A protein surface that mixes charges with small nonpolar patches poses a chemical problem for an antibody. Polar groups give up water when they are buried and need new partners in exchange, while the neighboring side chains must still fit closely. The surface here belongs to a bacterial YlxR domain-containing protein, and the binder is an antibody Fv with a heavy chain (HC) and a light chain (LC).

Target sequence: MPSVITRTCCACGAKLPQAEMRRISTKNGGNPNIDSGRKGAGRGAYLCFDAACVSKALQRKSLERALKLQNPLSNEFKNALRNAQ

Starting Fv: VH: EVQLQESGPSLVKPSQTLSLTCSVTGDSITRREWSWIRKFPGNKLEYMGYIFAYLRTNYHPSLKSRISITRDTSKNQYYLQLNSVTTEDTATYYCARYLLYYWGQGTSVTVSS VL: DIVLTQSPATLSVTPGDSVSLSCRASQSVLDELHWYQQKSHESPRLLIKYASQRVSGIPSRFSGSGSGTDFTLSINSVETEDFGMYFCQQTIDSVLTFGGGTKLEIK

Backbone model:
């Protein structure tokens, strides 16, 4: 079978197919976006869809570190992650 | 509309294995966490565990030696197996999607000789 | 394990009263504390997520507050449909736990 592209979850470290994870992207450390189409330019990080990984990422600032963000995540973005499907 | 429904035996003898099925419609079990919770007589809830991506599981430590949560993605079902049951395992068993927005109806299981 | 202690165990009230239910955690759970209602012969229903975020479709008489170790569920003007069990739950630890519950009953 053809191999699949795998990525590492920035919160839990699991290596999974990228289709099983959410991509978060930023342009030059600016405000991040949930990149549902995986078409966004700029630096990306991957996070499991699991709510436990979202919780861990927010608690440990995993996205800020992985994306090299200039500012902490906004509450609006945190809530978007927590409520995203 | 996401719906979950438990099925399985209502009576199990001590030392046997309890096996339950959760059938899911309206969502795919290939993502998110899918849980089993039980409520004992006396209204105490216990989070038994869950399964998520690539068959990764998280089990309550007190159950870890006896519990197995598995899934069949082609049937969109997931399963609870609890080995070596005793009367203390008598409870209502629920399947639920984590963070517990959607619950099954619950199924009452009695462990008795 | 993080122990969640709910008080009171039973709360007897008349419809129209306003009540507060307490949940105290044995260690900080930040805002990762959620509230459920379970009426007789029904499955639990999520009311409040992340301490204070009311779930869509839940009446505005329900509200949650607190952070860290001390949390409160408030019901402003209890209605007859509100009687039942109320549980808190934490999701900060990998070992997920519920509180022991508060029974809200008619006086």
């Amino acid at each position: 079978m053809p191999s699949v592209i795998t990525r590492t979850c920035c919160a839990c470290g699991a290596k999974l197919p990228q289709a099983e994870m959410r991509r978060i992207s930023t342009k030059n450390g600016g405000n991040p976006n949930i990149d549902s189409g995986r078409k966004g330019a700029g630096r990306g990080a991957y996070l499991c869809f699991d709510a436990a990984c979202v919780s861990k990422a927010l608690q440990r600032k995993s996205l800020e570190r992985a994306l090299k963000l200039q500012n902490p995540l906004s509450n609006e973005f945190k809530n978007a992650l927590r409520n995203a499907q | 509309e996401v719906q979950l429904q438990e099925s399985g035996p209502s009576l199990v003898k001590p030392s046997q294995t309890l096996s339950l099925t959760c059938s899911v419609t309206g969502d795919s079990i290939t993502r998110r966490e899918w849980s089993w919770i039980r409520k004992f007589p006396g209204n105490k809830l216990e989070y038994m565990g869950y399964i998520f991506a690539y068959l990764r599981t998280n089990y309550h430590p007190s159950l870890k030696s006896r519990i197995s949560i598995t899934r069949d993605t082609s049937k969109n079902q997931y399963y609870l197996q609890l080995n070596s049951v005793t009367t203390e395992d008598t409870a209502t068993y629920y399947c639920a999607r984590y963070l517990l927005y959607y619950w099954g109806q619950g199924t009452s299981v009695t462990v008795s000789s | 394990d993080i122990v969640l202690t709910q008080s009171p165990a039973t709360l007897s009230v008349t419809p129209g009263d306003s009540v507060s239910l307490s949940c105290r955690a044995s260690q900080s759970v930040l805002d990762e504390l959620h509230w459920y209602q379970q009426k007789s012969h029904e499955s639990p229903r999520l009311l409040i997520k992340y301490a204070s975020q009311r779930v869509s479709g839940i009446p505005s008489r329900f509200s949650g507050s607190g952070s860290g170790t001390d949390f409160t569920l408030s019901i402003n003007s209890v209605e007859t449909e509100d009687f039942g069990m109320y549980f808190c739950q934490q999701t900060i630890d990998s070992v997920l736990t519920f509180g022991g519950g508060t029974k809200l009953e008619i006086k």

All structures and outcomes here are model predictions, and experiments might show otherwise. Numbering runs sequentially along each chain and follows no antibody scheme. Binder residues carry the prefix HC or LC, and unprefixed residues belong to the target. At the start, the HC loops lie around Asp50 and Ala51 and reach toward Leu16 and Glu20, while the LC meets the helical residues Ser55, Gln59 and Arg82.

The first candidate is HC A53Y, in CDR-H2, where the alanine makes no steady contact with the target. Predicted affinity worsens relative to the starting design. The model cannot place the variant on the target with confidence, so its contacts are unknown. A rigid aromatic ring may be hard to accommodate here.

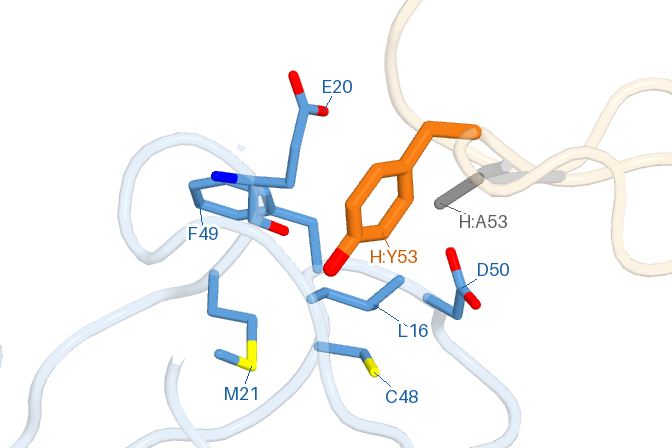
HC A53Y is overlaid on the earlier pose near Glu20, Phe49 and Asp50, with the old side chain gray, the new one orange and target residues blue. In every panel, a dashed line is a polar contact in that particular model; the text follows the consensus of the predictions, so the two can differ.

HC F52W enlarges the neighboring CDR-H2 ring, which rests against Asp50. This variant is predicted to engage the target less tightly than the starting design. No reliable pose emerges. Tryptophan adds bulk without a charge to complement the carboxylate, which may make it a poor exchange.

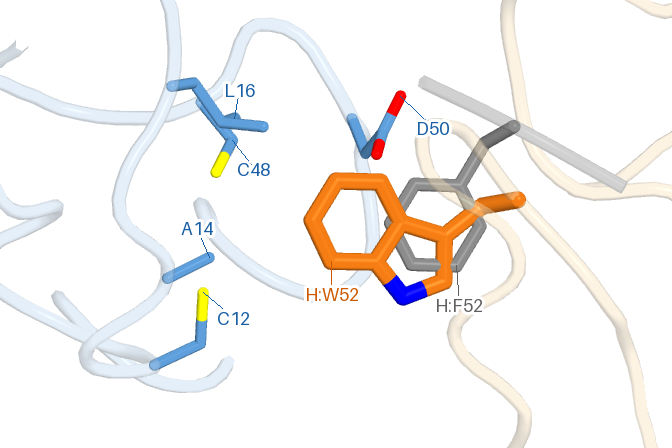
HC F52W is shown with Cys12, Cys48 and Asp50.

HC E33P replaces a CDR-H1 glutamate that touches Asp50 and Ala51 and hydrogen-bonds to the Ala51 backbone, although it shares the charge of Asp50. With this mutation, modelled binding appears diminished, and the position of the Fv becomes uncertain. Proline removes the like charge, but it cannot make the side-chain hydrogen bond and it constrains the backbone, probably costing more than it saves.

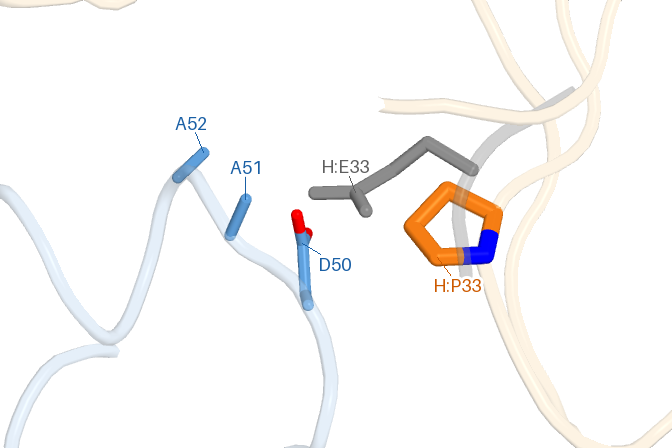
HC E33P is shown with Asp50, Ala51 and Ala52.

LC Q53W alters a CDR-L2 glutamine that hydrogen-bonds to Asn79. In the prediction, the mutation hurts binding. The complex is too uncertain to inspect, but a large indole is plausibly a poor substitute for a flexible amide paired with another amide.

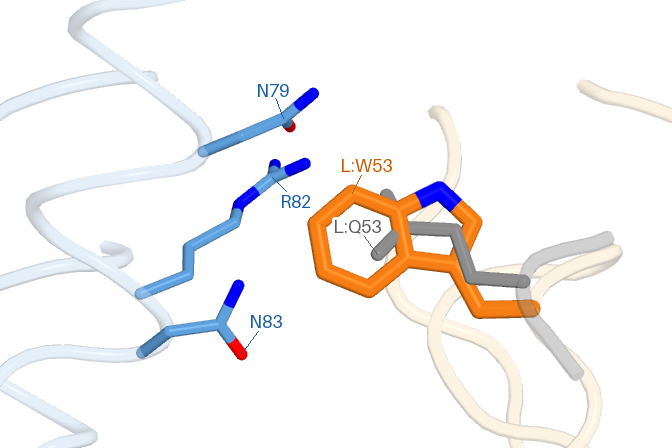
LC Q53W is shown with Asn79, Arg82 and Asn83.

HC F52R returns to the phenylalanine lying against Asp50. Compared with the starting design, this variant is predicted to be the stronger binder. The arginine keeps the contact and adds a salt bridge to Asp50. The likely lesson is that a carboxylate is better served by an opposite charge than by a nonpolar ring. HC F52R is carried forward as the best design so far.

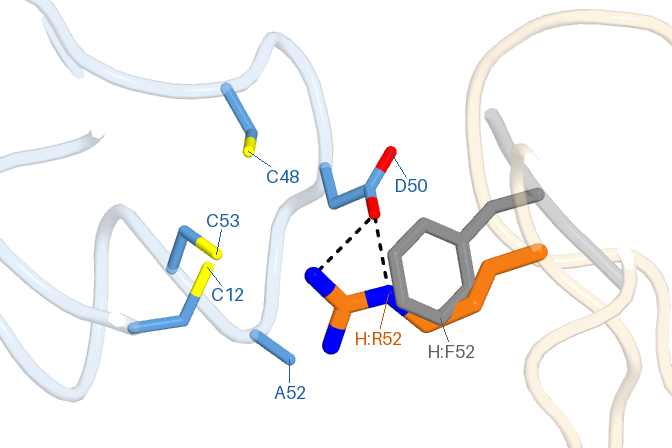
HC F52R is shown with Cys48, Asp50 and Ala52.

LC V29I adds a methylene group to a CDR-L1 residue that has no lasting contact with the target. The calculation suggests essentially unchanged binding. Isoleucine also stays clear of the target, so the extra carbon presumably has nothing to act on. The valine is kept.

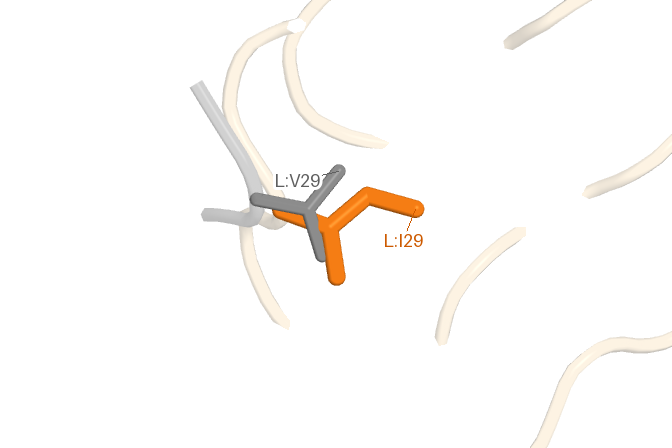
LC V29I is shown, with no target residue close enough to draw.

HC Y54F removes the hydroxyl from a CDR-H2 tyrosine that leans on Leu16 and Pro17. Predicted affinity is roughly maintained. Phenylalanine preserves these contacts and also touches Glu20, which suggests that the ring does the useful work in this pose. The tyrosine stays.

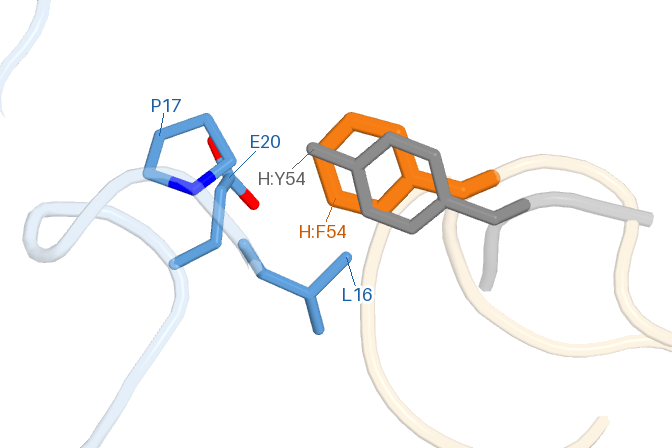
HC Y54F is shown with Leu16, Pro17 and Glu20.

HC R31E reverses the charge of a CDR-H1 arginine that, in the best design so far, hydrogen-bonds to the Ala19 backbone and lies against Phe49. The variant is expected to hold the target less tightly. Glutamate makes no steady contact, and a salt bridge between HC Arg56 and Asp50 also disappears. A carboxylate cannot donate a hydrogen bond to a backbone carbonyl, and nearby Glu20 may repel it.

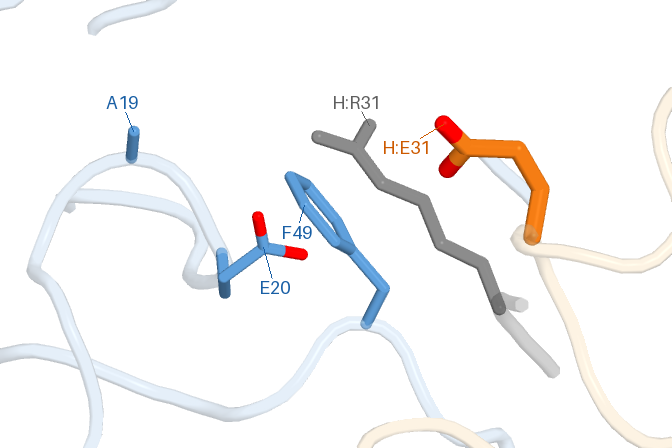
HC R31E is shown with Ala19, Glu20 and Phe49.

The next candidate combines HC E33D/R52L with LC L30S. HC Glu33 now hydrogen-bonds to the backbone of Ala51 and Ala52, HC Arg52 pairs with Asp50, and LC Leu30 in CDR-L1 touches Gln59. Modelled binding appears greatly diminished, and no dependable pose is found. Leucine offers Asp50 no polar partner, while aspartate keeps the like charge on a shorter arm. Either could matter, but the effects of the three mutations cannot be separated.

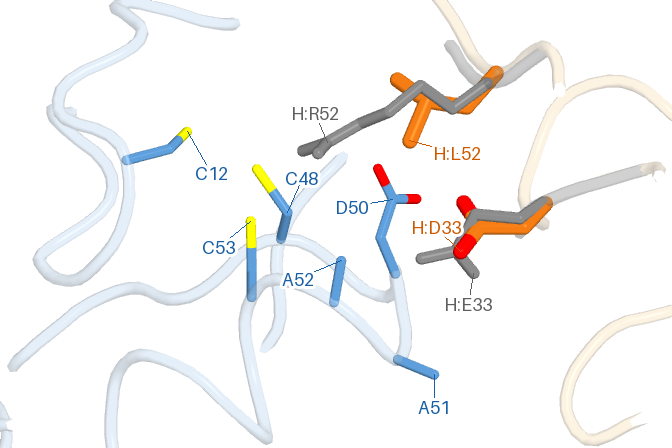
HC E33D/R52L is overlaid on the earlier pose beside Asp50, Ala51 and Ala52.

HC E33D/Y54F/Y98N changes the same glutamate, the tyrosine on Leu16 and Pro17, and a CDR-H3 tyrosine that covers Ala51. The combination is computed to hurt binding severely, leaving the docking unresolved. Since HC Y54F alone is about neutral, suspicion falls on the other two mutations. Both shorten side chains that meet Ala51, whose small methyl group requires a partner to come close.

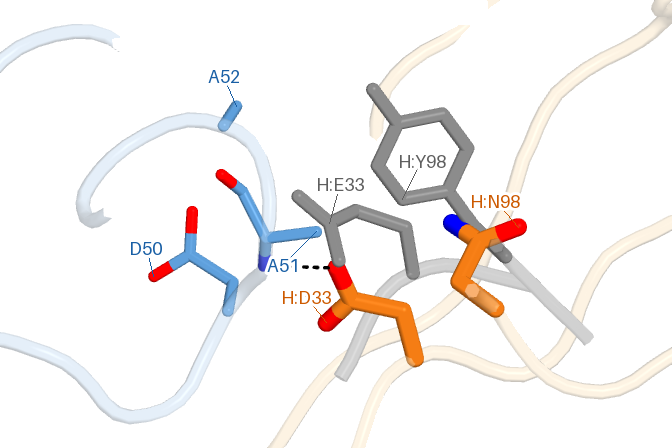
HC E33D/Y98N is shown with Asp50, Ala51 and Ala52.

HC R52N/A53R with LC L30S replaces the arginine paired with Asp50, the alanine that lacks a steady contact, and the leucine on Gln59. Against the best design so far, this candidate is predicted to be a much stronger binder. The pose shifts. HC Asn52 hydrogen-bonds to Asp50, HC Arg53 lies against Phe49, and LC Ser30 makes no regular contact. HC Tyr54 gains contact with Cys48 and hydrogen bonds to the backbone of Glu20 and Phe49, while HC Arg31 leaves Phe49 and HC Glu33 loses its bond to Ala52.

The gain may come from this reseating of CDR-H2, with Asp50 still given a polar partner, although no single mutation can be credited. Flexible arginine may also fit at HC position 53 where tyrosine apparently does not. All three mutations are carried forward.

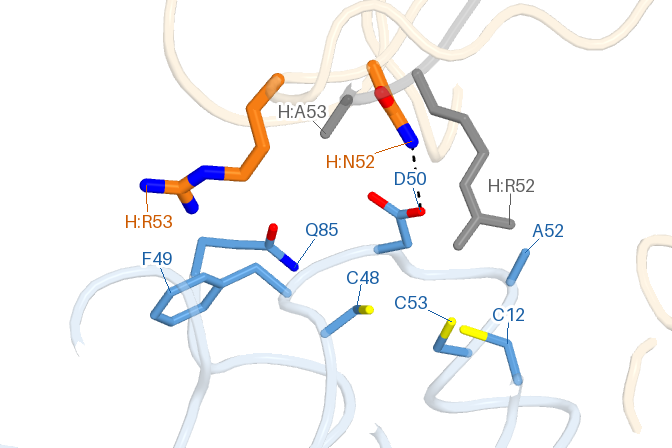
HC R52N/A53R is shown with Phe49, Asp50 and Gln85.

HC R53L/Y54W with LC D31E changes the arginine on Phe49, the tyrosine now wedged among Leu16, Glu20, Cys48 and Asp50, and a CDR-L1 aspartate that forms a salt bridge with Arg82. The calculation suggests far poorer binding. HC Leu53 still meets Phe49, LC Glu31 keeps the salt bridge, and the LC Thr91 backbone gains a hydrogen bond to Ser55. HC Trp54, however, touches only Glu20 and lacks the tyrosine's hydrogen bonds to the target backbone. That loss is the most visible explanation, though it is not tested in isolation.

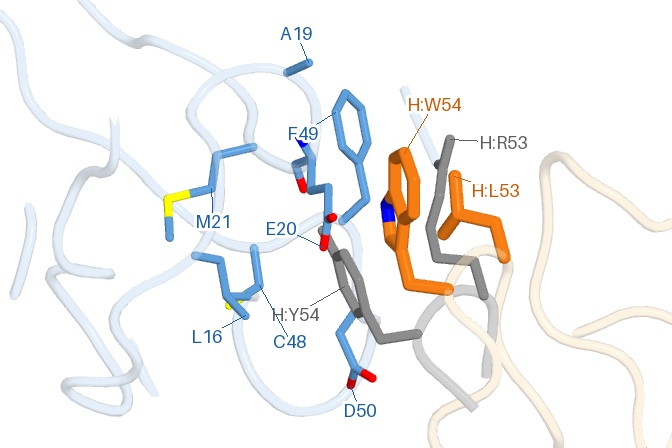
HC R53L/Y54W is shown with Leu16, Glu20, Cys48 and Phe49.

HC Y50W with LC D31E/Y50K alters a CDR-H2 tyrosine that only grazes Ala52, together with the aspartate and CDR-L2 tyrosine that both engage Arg82. Predicted affinity worsens sharply, and the model settles on no trustworthy arrangement. Lysine would put a positive charge beside Arg82 in place of a ring, and tryptophan might crowd the HC side. Either is a plausible contributor.

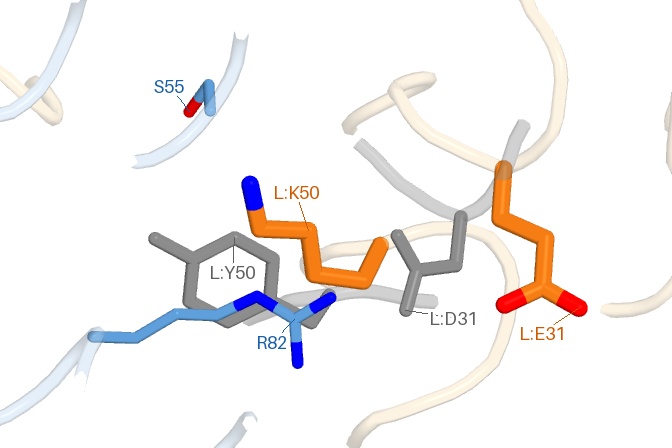
LC D31E/Y50K is shown with Ser55 and Arg82.

HC E33H with LC Y50D/I92F replaces the glutamate bonded to Ala51, the tyrosine against Arg82, and a CDR-L3 isoleucine touching Gln59. This binder is predicted to engage the target far less tightly than the best design so far. Its placement is uncertain, so contacts cannot explain the result. An acid near Arg82 looks attractive on paper, but here it comes with the loss of an aromatic surface and the addition of rigid rings elsewhere.

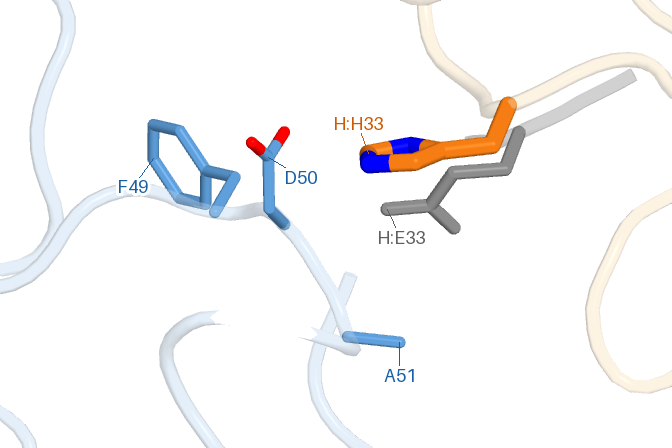
HC E33H is overlaid on the earlier pose beside Phe49, Asp50 and Ala51.

HC R32N/Y54R with LC Y50T changes a CDR-H1 arginine resting on Gln85, the tyrosine bonded to the Glu20 and Phe49 backbone, and the tyrosine against Arg82. With these mutations, computed binding appears much weaker, and no pose is well supported. Removing aromatic contacts from both chains at once may be responsible, though the share of each mutation is unknown.

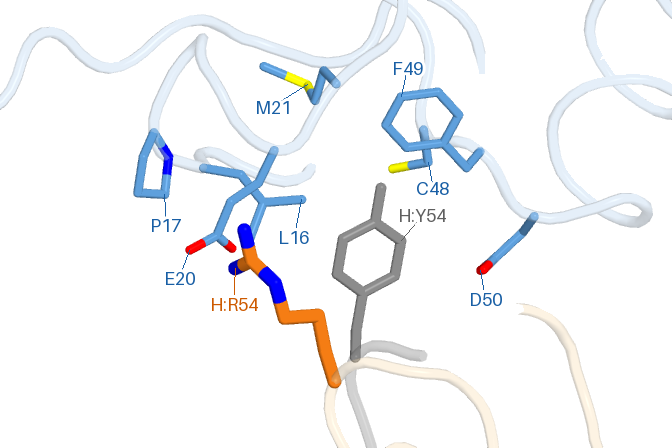
HC Y54R is overlaid on the earlier pose near Leu16, Glu20 and Phe49.

HC R32L/Y50K with LC E32R replaces the arginine on Gln85, the tyrosine at the edge of Ala52, and a CDR-L1 glutamate that hydrogen-bonds to Ser55. The set is predicted to hurt binding badly, and the modelled complex is unreliable. One possible cause is the LC charge reversal, which would bring an arginine close to Arg82.

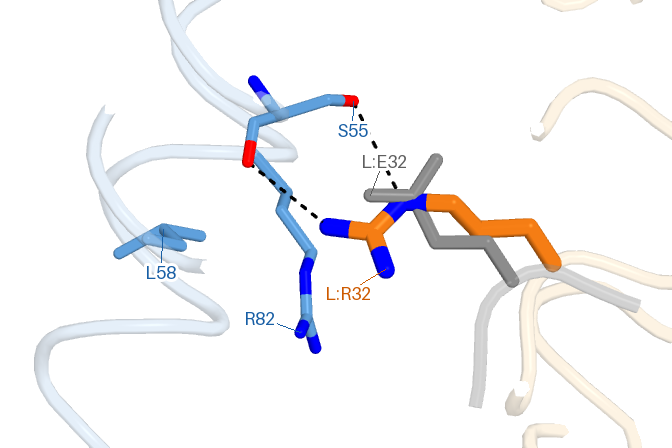
LC E32R is shown with Ser55, Leu58 and Arg82.

HC E33Q/N52R with LC I92L changes the glutamate that bonds to Ala51 beside Asp50, the asparagine bonded to Asp50, and the isoleucine on Gln59. Versus the best design so far, this variant is predicted to be the stronger binder. HC Gln33 keeps the hydrogen bond to the Ala51 backbone without the like charge, HC Arg52 restores the salt bridge, and LC Leu92 spreads across Ser55, Lys56 and Gln59.

The pose shifts again. HC Arg53 gains a hydrogen bond to the Gln85 backbone but approaches the like-charged Arg22. HC Tyr54 trades its bond to the Glu20 backbone for one to Ala19 and leaves Leu16 and Cys48. Better charge matching around Asp50 is a reasonable explanation for the net gain, although the mutations are judged only together. All three are kept.

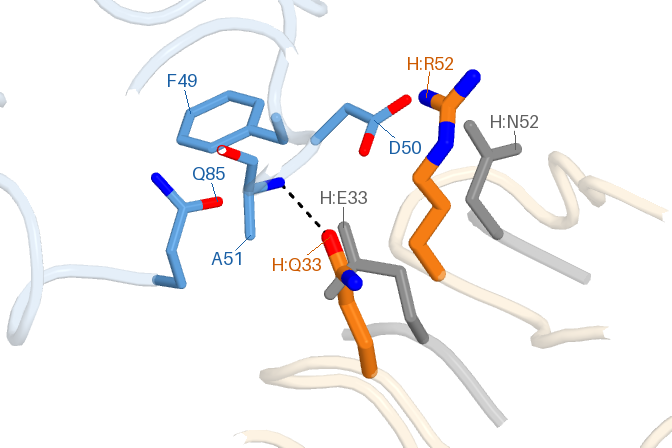
HC E33Q/N52R is shown with Phe49, Asp50, Ala51 and Gln85.

This candidate is the best overall. It carries HC E33Q/F52R/A53R and LC L30S/I92L, has a confidently modelled interface, and is predicted to bind far better than the starting design.

Final Fv: VH: EVQLQESGPSLVKPSQTLSLTCSVTGDSITRRQWSWIRKFPGNKLEYMGYIRRYLRTNYHPSLKSRISITRDTSKNQYYLQLNSVTTEDTATYYCARYLLYYWGQGTSVTVSS VL: DIVLTQSPATLSVTPGDSVSLSCRASQSVSDELHWYQQKSHESPRLLIKYASQRVSGIPSRFSGSGSGTDFTLSINSVETEDFGMYFCQQTLDSVLTFGGGTKLEIK

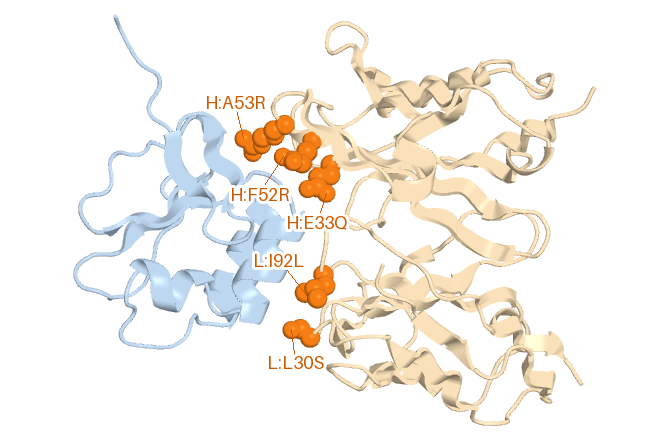
The final complex is shown with the target pale blue, the binder pale orange and the side chains that differ from the start as orange spheres.

For this target, the predictions favor polar partners around Asp50. Arginine at HC 52 has the clearest support, since it helps as a single mutation, and asparagine there also appears in a favored combination. HC Tyr50 adds a hydrogen bond to Asp50 in the final model. HC 33 seems to suit a side chain long enough to bond to the Ala51 backbone, preferably neutral glutamine, with HC Tyr98 covering the same alanine. Nearby, the favored arrangement has arginine at HC 53 against Phe49, tyrosine at HC 54 offering both a ring and a hydroxyl, HC Arg56 paired with Glu20, and HC Arg32 against Gln85.

On the helical side, the predictions favor acids at LC 31 and 32 and a tyrosine at LC 50 around Arg82, with an aliphatic side chain at LC 92 along Ser55, Lys56 and Gln59. They disfavor tryptophan at HC 52 or LC 53, tyrosine at HC 53, proline at HC 33 and glutamate at HC 31. With less certainty, because the evidence comes from combined mutations, they also argue against placing positive charge beside Arg82 or stripping away the aromatic rings that contact the target at HC 54, HC 98 and LC 50.